# Fitting a minibinder to a helical face of a sigma-70 factor

A surface that mixes oily patches with charged side chains poses a chemical problem: a partner must cover the hydrocarbon without stranding polar groups away from water. Here that surface belonged to a sigma-70 family RNA polymerase sigma factor from Bacillota, and the partner was a 65-residue minibinder.

Target sequence: MENQFYQMYLDELSEIPECTNEEMESLLNSLPNEEAVKRLTEGSLAYVVREAAKYAGNDVEISDLVQEGNMALLLVLKNYASHPVVGDDAVSYFNQLRERAVHMAMEAVTEEQKQSEQTAEKLTASVNVLNVVMTKLAEELGREPNLSEIAAKMQMSEDEVQAVMKEAINAVAVDRSEAAQKEDEALENQ

Starting binder: MSEIERQIRILEAALEEARRSGNKRMERYAEIMLDFVGIFPPNSLFQTQFERKMERFIEELRRRR

Predicted structure:
Amino acid sequence: MENQFYQMYLDELSEIPECTNEEMESLLNSLPNEEAVKRLTEGSLAYVVREAAKYAGNDVEISDLVQEGNMALLLVLKNYASHPVVGDDAVSYFNQLRERAVHMAMEAVTEEQKQSEQTAEKLTASVNVLNVVMTKLAEELGREPNLSEIAAKMQMSEDEVQAVMKEAINAVAVDRSEAAQKEDEALENQ
Amino acid sequence: MSEIERQIRILEAALEEARRSGNKRMERYAEIMLDFVGIFPPNSLFQTQFERKMERFIEELRRRR
């Protein structure tokens, strides 16, 4: 189960100390040394978990937020190793880069999920209204209503009603790219 | 097959699928993980979480084709 995997991940992290400022300064000055890369990454994983928790109450799984934050962390380390800062403020500079990159990654995933949910909600609401209108008109008319009659009842153009019908058919028959990507990411975290 | 060779195979497959589908995020993630191949312990849950993500990505795109 995804919860068991994520819990095992947290248990593993609890045994890995975060870097102190002194350790981080030494590691940053050692880049691109591979052991320094490994330790800086491991010493930052708890930070990523804590930042992901700030998105509690969003519809994105916390494990997805952590995965995206970890990728952002690796990107920072790759870029930093190419352009290291020498001097008194290396730790402060790295912490700023890390914070910015992790937050941007988590905000992007959260925004993608919100847009996907808004699209699904709009479609569901439009289909529900369409179904109610068609049923009511059929009862009133004693026959199936035509597109013009539906559009008038819904206070929409005929083109807009056709778009709702087409979107409902397409959503049933074909995976929507945004919703499918979100579901795929959720399944990958299981 | 060595564990590193297995990791490279998964990551290269994910990179190919990401490029074919135009998924720039997964393309970048596969490229980054290839750059770090061999640095993290292969049985660590950190490494495993990314491998699972790449494998599911590959499976879903192949299913849609």

The binder presented its second and third helices and the loop between them. Every structure was a model, and effects on binding were predicted from those models rather than measured.

## F36Q, R52M and R64Y

This mutant underperformed badly in silico and had no reliable pose. Binder Phe36 had rested on target Val37, Leu74 and Lys78, and Arg52 had paired with target Glu2, whereas Arg64 had no steady partner. Losing the ring or the charge could have mattered.

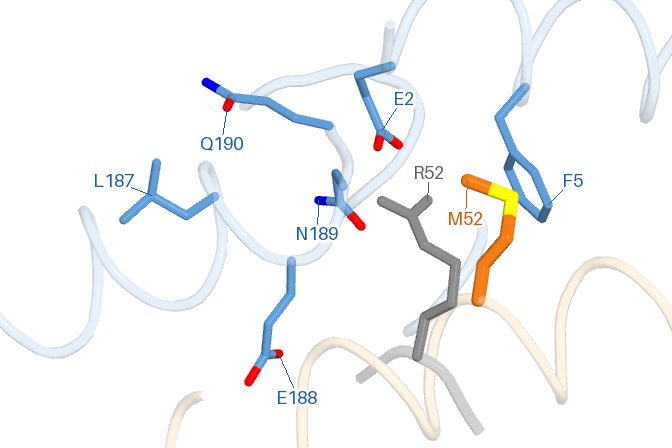
R52M overlaid on the earlier pose near target Glu2 and Phe5, with the old side chain gray, the new one orange and target residues blue. These views use one predicted model apiece and draw its polar contacts as dashes; some don't hold up in repeat predictions, and the text doesn't count them.

## F50L, K53R and F57K

The predicted effect was strongly negative, with no dependable placement. Binder Phe50 had packed against target Asn70 and Met71, Lys53 had paired with target Glu68, and Phe57 had lacked a stable contact. No single change could be blamed.

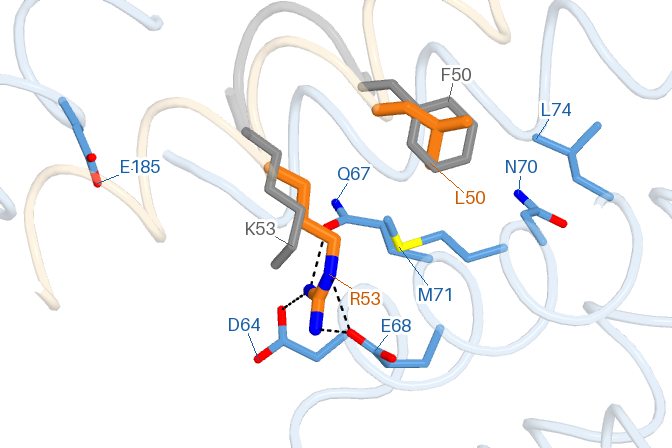
F50L and K53R near target Glu68, Asn70 and Met71.

## F36M

The modelled interface deteriorated. Methionine kept target Leu74 but missed Val37 and Lys78, suggesting that a flexible chain covered this patch less well than a broad ring.

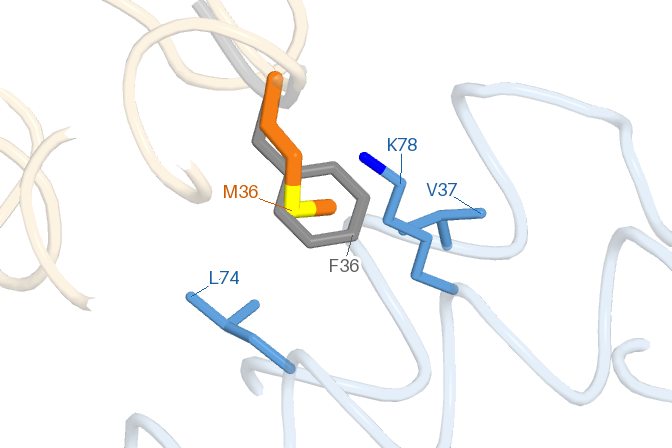
F36M beside target Val37, Leu74 and Lys78.

## Y29N

This change was predicted to be very helpful, and the mutant became the parent sequence. Asparagine preserved tyrosine's hydrogen bond to target Glu68 while shedding its packing on Glu68 and Met71. Contacts shifted elsewhere, with binder Arg25 reaching target Val109 and binder Ile32 reaching Lys78. Perhaps the smaller side chain let the helix settle better.

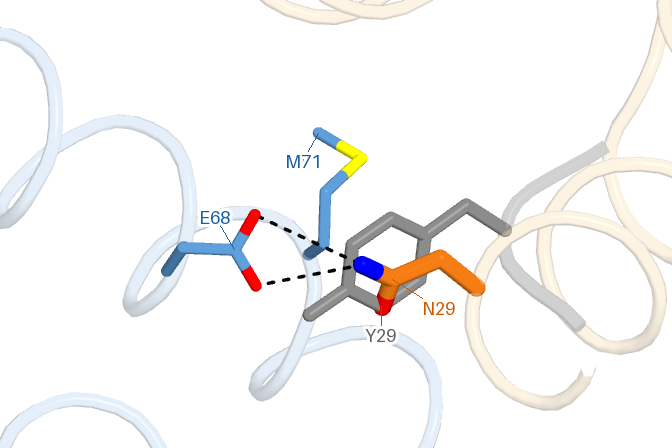
Y29N beside target Glu68 and Met71.

## S44K, F50H and K53I

Against the new parent sequence, this mutant underperformed by a wide margin in silico. Binder position 44 still had no steady partner. His50 exchanged phenylalanine's contact with target Leu74 for Gln67, Asn70 and Met71, while Ile53 touched target Ser63 and Gln67 but could not reproduce lysine's salt bridge to Glu68.

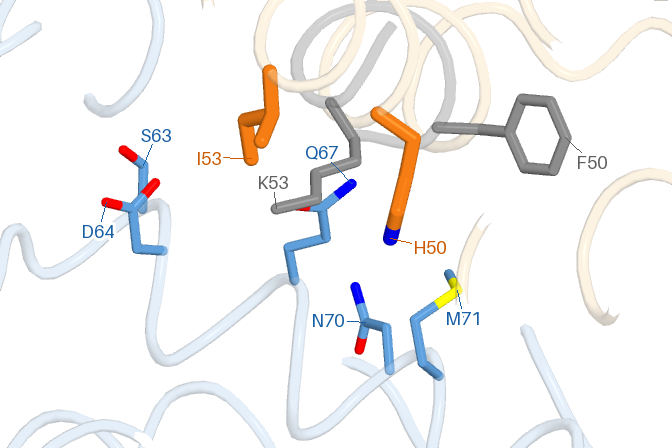
F50H and K53I near target Gln67, Asn70 and Met71, with the old binder overlaid on the new pose.

## I32A

The modelled interface deteriorated severely, leaving no credible pose. Binder Ile32 had lain against target Leu74, Leu75 and Lys78, and a methyl group was probably too small to cover them.

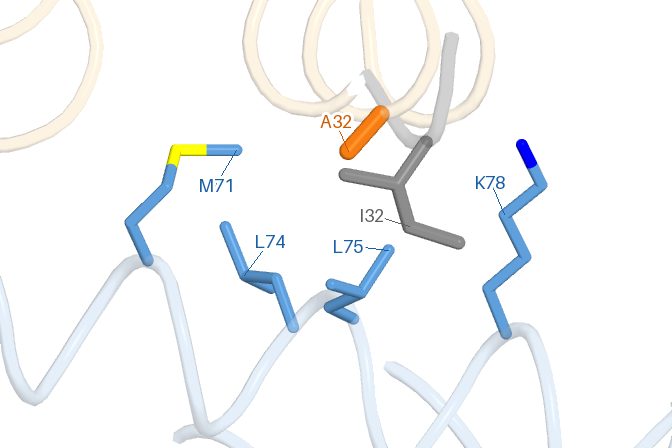
I32A near target Leu74, Leu75 and Lys78.

## F50H

Alone, this change was predicted to be very harmful. Histidine again left target Leu74 for Gln67, Asn70 and Met71, even hydrogen-bonding to Asn70. That bond may not have repaid the cost of burying a polar ring.

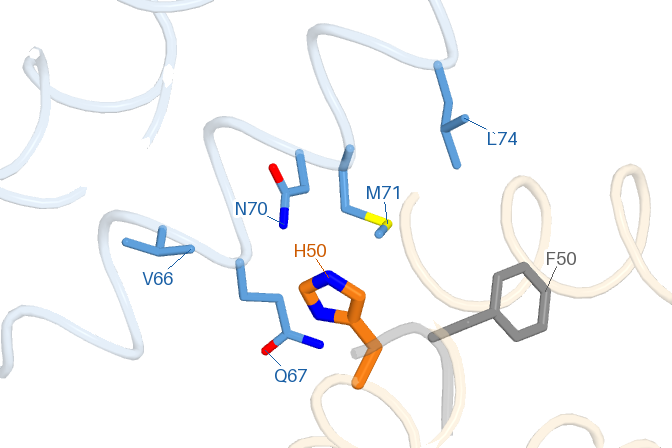
F50H among target Gln67, Asn70, Met71 and Leu74.

## D35T, F36I and F40Y

The predicted effect was sharply negative, and the pose was uncertain. Threonine removed the charge that paired binder Asp35 with target Lys78. The other changes altered two rings that had shared target Val37 and Leu74, so several explanations remained possible.

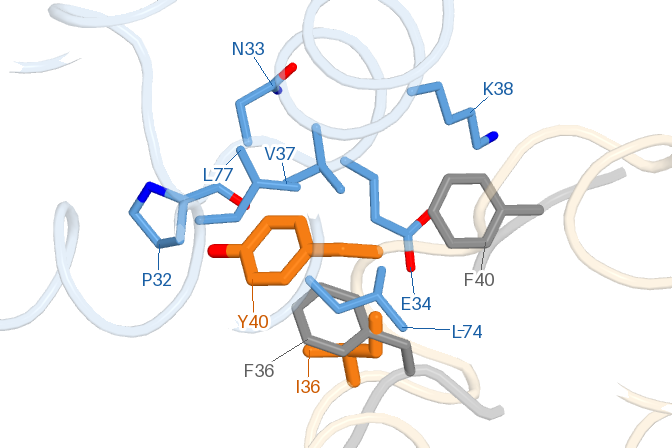
F36I and F40Y overlaid on the earlier pose near target Val37, Lys38 and Leu74.

## K53I

This mutant heavily underperformed the parent sequence in silico. Isoleucine retained target Gln67 but lost lysine's packing on Met71 and its salt bridge to Glu68. Binder Phe50 also slipped off target Leu74. In this background, apparently nothing compensated.

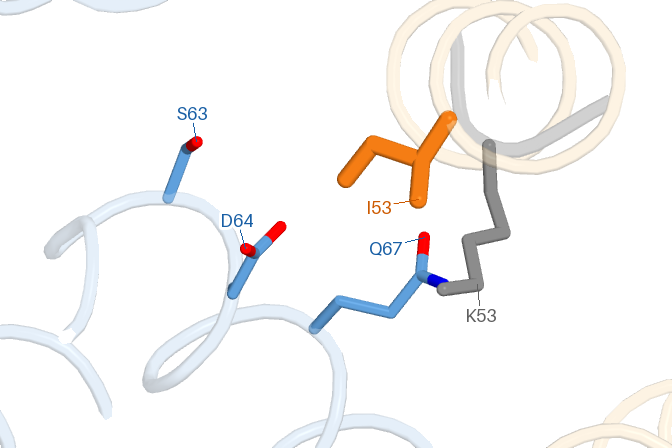
K53I near target Ser63, Asp64 and Gln67, with the old binder overlaid on the new pose.

## I32L, F40A and R56Y

Together these changes were predicted to be very harmful, and no trustworthy pose emerged. Leucine reshaped the side chain facing target Leu74 and Leu75, alanine removed a ring spanning target Val37, Lys38, Thr41 and Leu74, and tyrosine lacked the charge that had paired with target Glu2 and Asp64. Their separate costs were unknown.

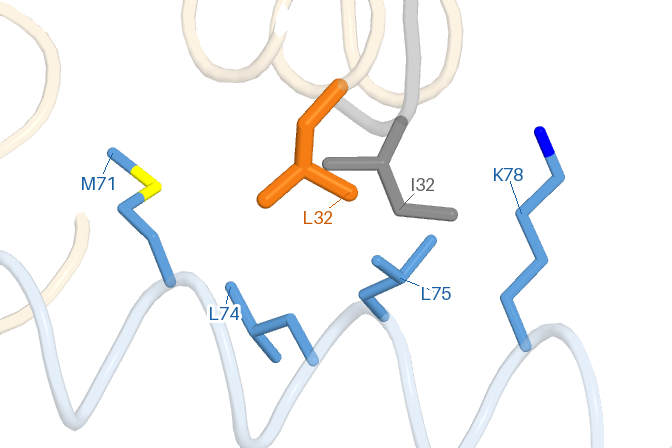
I32L near target Met71, Leu74 and Leu75.

## R25K, F40W and R52D

The modelled interface deteriorated greatly, with no convincing placement. Binder Arg25 had bridged target Glu68 and Glu112, which lysine's compact charged group might do less readily. Trp40 added bulk at a packed position, and Asp52 reversed a charge that had only grazed the target. Any might have contributed.

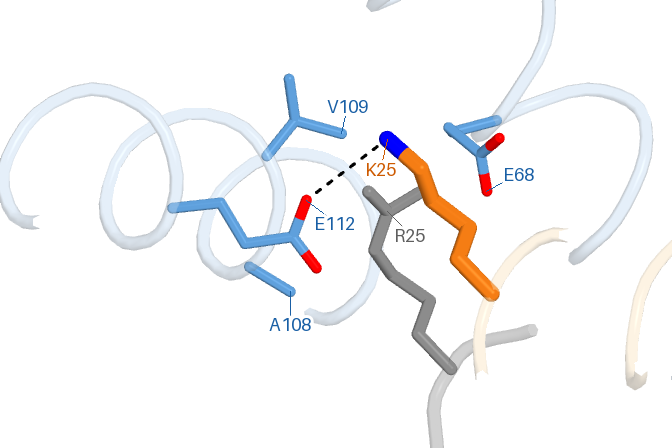
R25K near target Glu68, Val109 and Glu112.

## L45V, Q49F and K53I

This mutant outperformed the parent sequence in silico and replaced it. Binder Gln49 had packed only on target Tyr9, whereas Phe49 reached Phe5, Tyr6, Tyr9, Ser63, Val66 and Gln67. Binder Val45 kept target Tyr9, Glu12, Leu13 and Ile16 but lost the target's own Leu45. Ile53 again gave up the salt bridge to target Glu68.

Because K53I alone had been predicted to be harmful, the other changes presumably offset it or altered its setting. Filling an aromatic pocket with Phe49 was a plausible explanation, although no mutant isolated it.

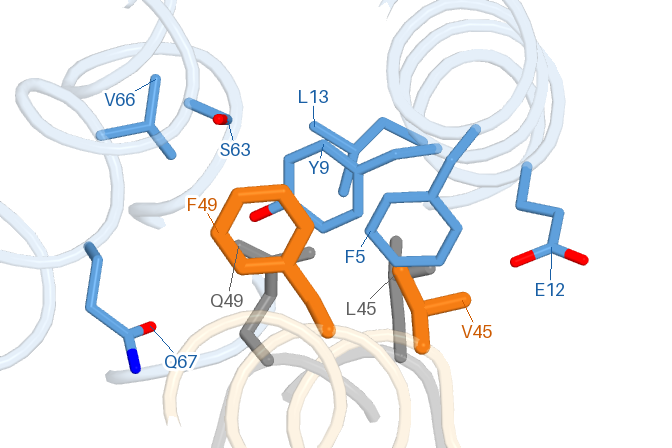
L45V and Q49F among target Phe5, Tyr9, Leu13 and Val66.

## F36M, F50E and F57Y

Relative to the updated parent sequence, the predicted effect was negative. Binder Met36 again missed target Val37, and Tyr57 made no steady contact. Glu50 hydrogen-bonded to target Gln67 and Asn70 but put a charge against Met71, possibly at a cost in hydration.

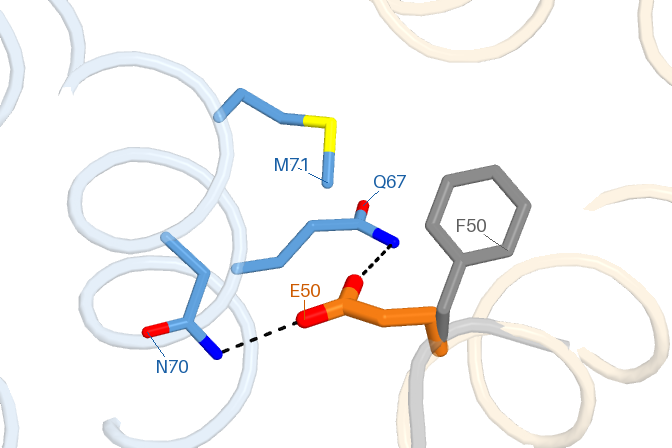
F50E beside target Gln67, Asn70 and Met71.

## N43S

This change was predicted to be very harmful, although neither side chain steadily touched the target. Nearby, binder Ile39 lost target Val37 and Phe40 lost Leu74. The direct contacts offered no explanation, but asparagine may have helped shape the loop.

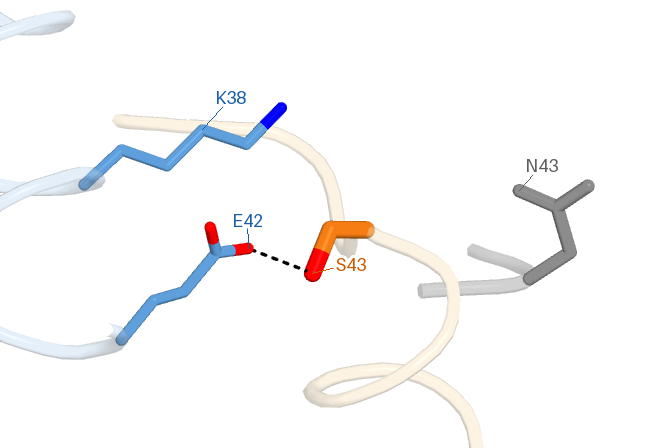
N43S near target Lys38 and Glu42, with the old binder overlaid on the new pose.

## M33L

The mutant underperformed in silico. Binder Met33 had only brushed target Leu74, whereas leucine packed on Met71. Meanwhile, binder Ile39, Phe40 and Pro41 lost target Val37, Leu74 and Lys38, respectively, so the branched side chain may have disturbed the loop's seating.

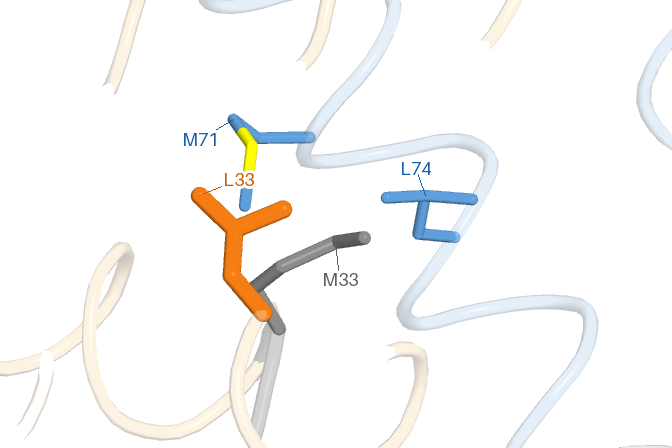
M33L beside target Met71 and Leu74.

## What the predictions favored

The best design carried Y29N, L45V, Q49F and K53I. It far outperformed the starting binder in silico, and its interface was modelled with confidence.

Final binder: MSEIERQIRILEAALEEARRSGNKRMERNAEIMLDFVGIFPPNSVFQTFFERIMERFIEELRRRR

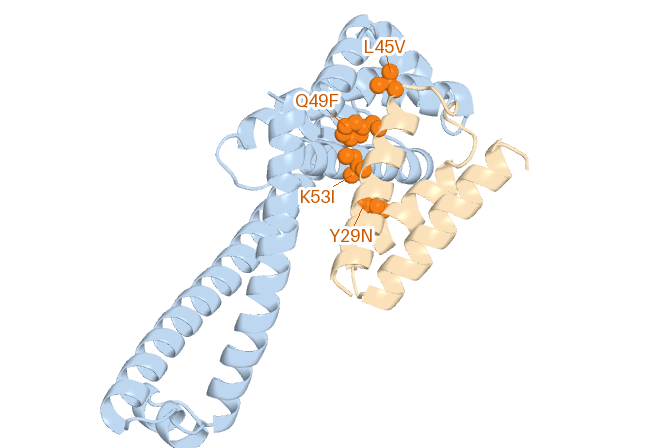
The final complex, with the target pale blue, the binder pale orange and the changed side chains as orange spheres.

The predictions favored a hydrophobic center, with binder Ile32, Phe36, Phe40 and Phe46 around target Leu74, and Phe50 against Met71. The best design extended this cover with Val45 and Phe49 toward the target's N-terminal helix.

At the rim, they favored a small hydrogen-bonding residue at binder position 29, facing target Glu68. Complementary charges also persisted: binder Arg25 met target Glu68 and Glu112, Asp35 met Lys78, and Arg52 and Arg56 met Glu2, though none was tested singly.

The changes to avoid, by these predictions, were shrinking binder Ile32, trading Phe36 for methionine, making position 50 polar, removing Lys53 without compensation, and replacing Met33 with leucine or Asn43 with serine, however little those two residues touched the target.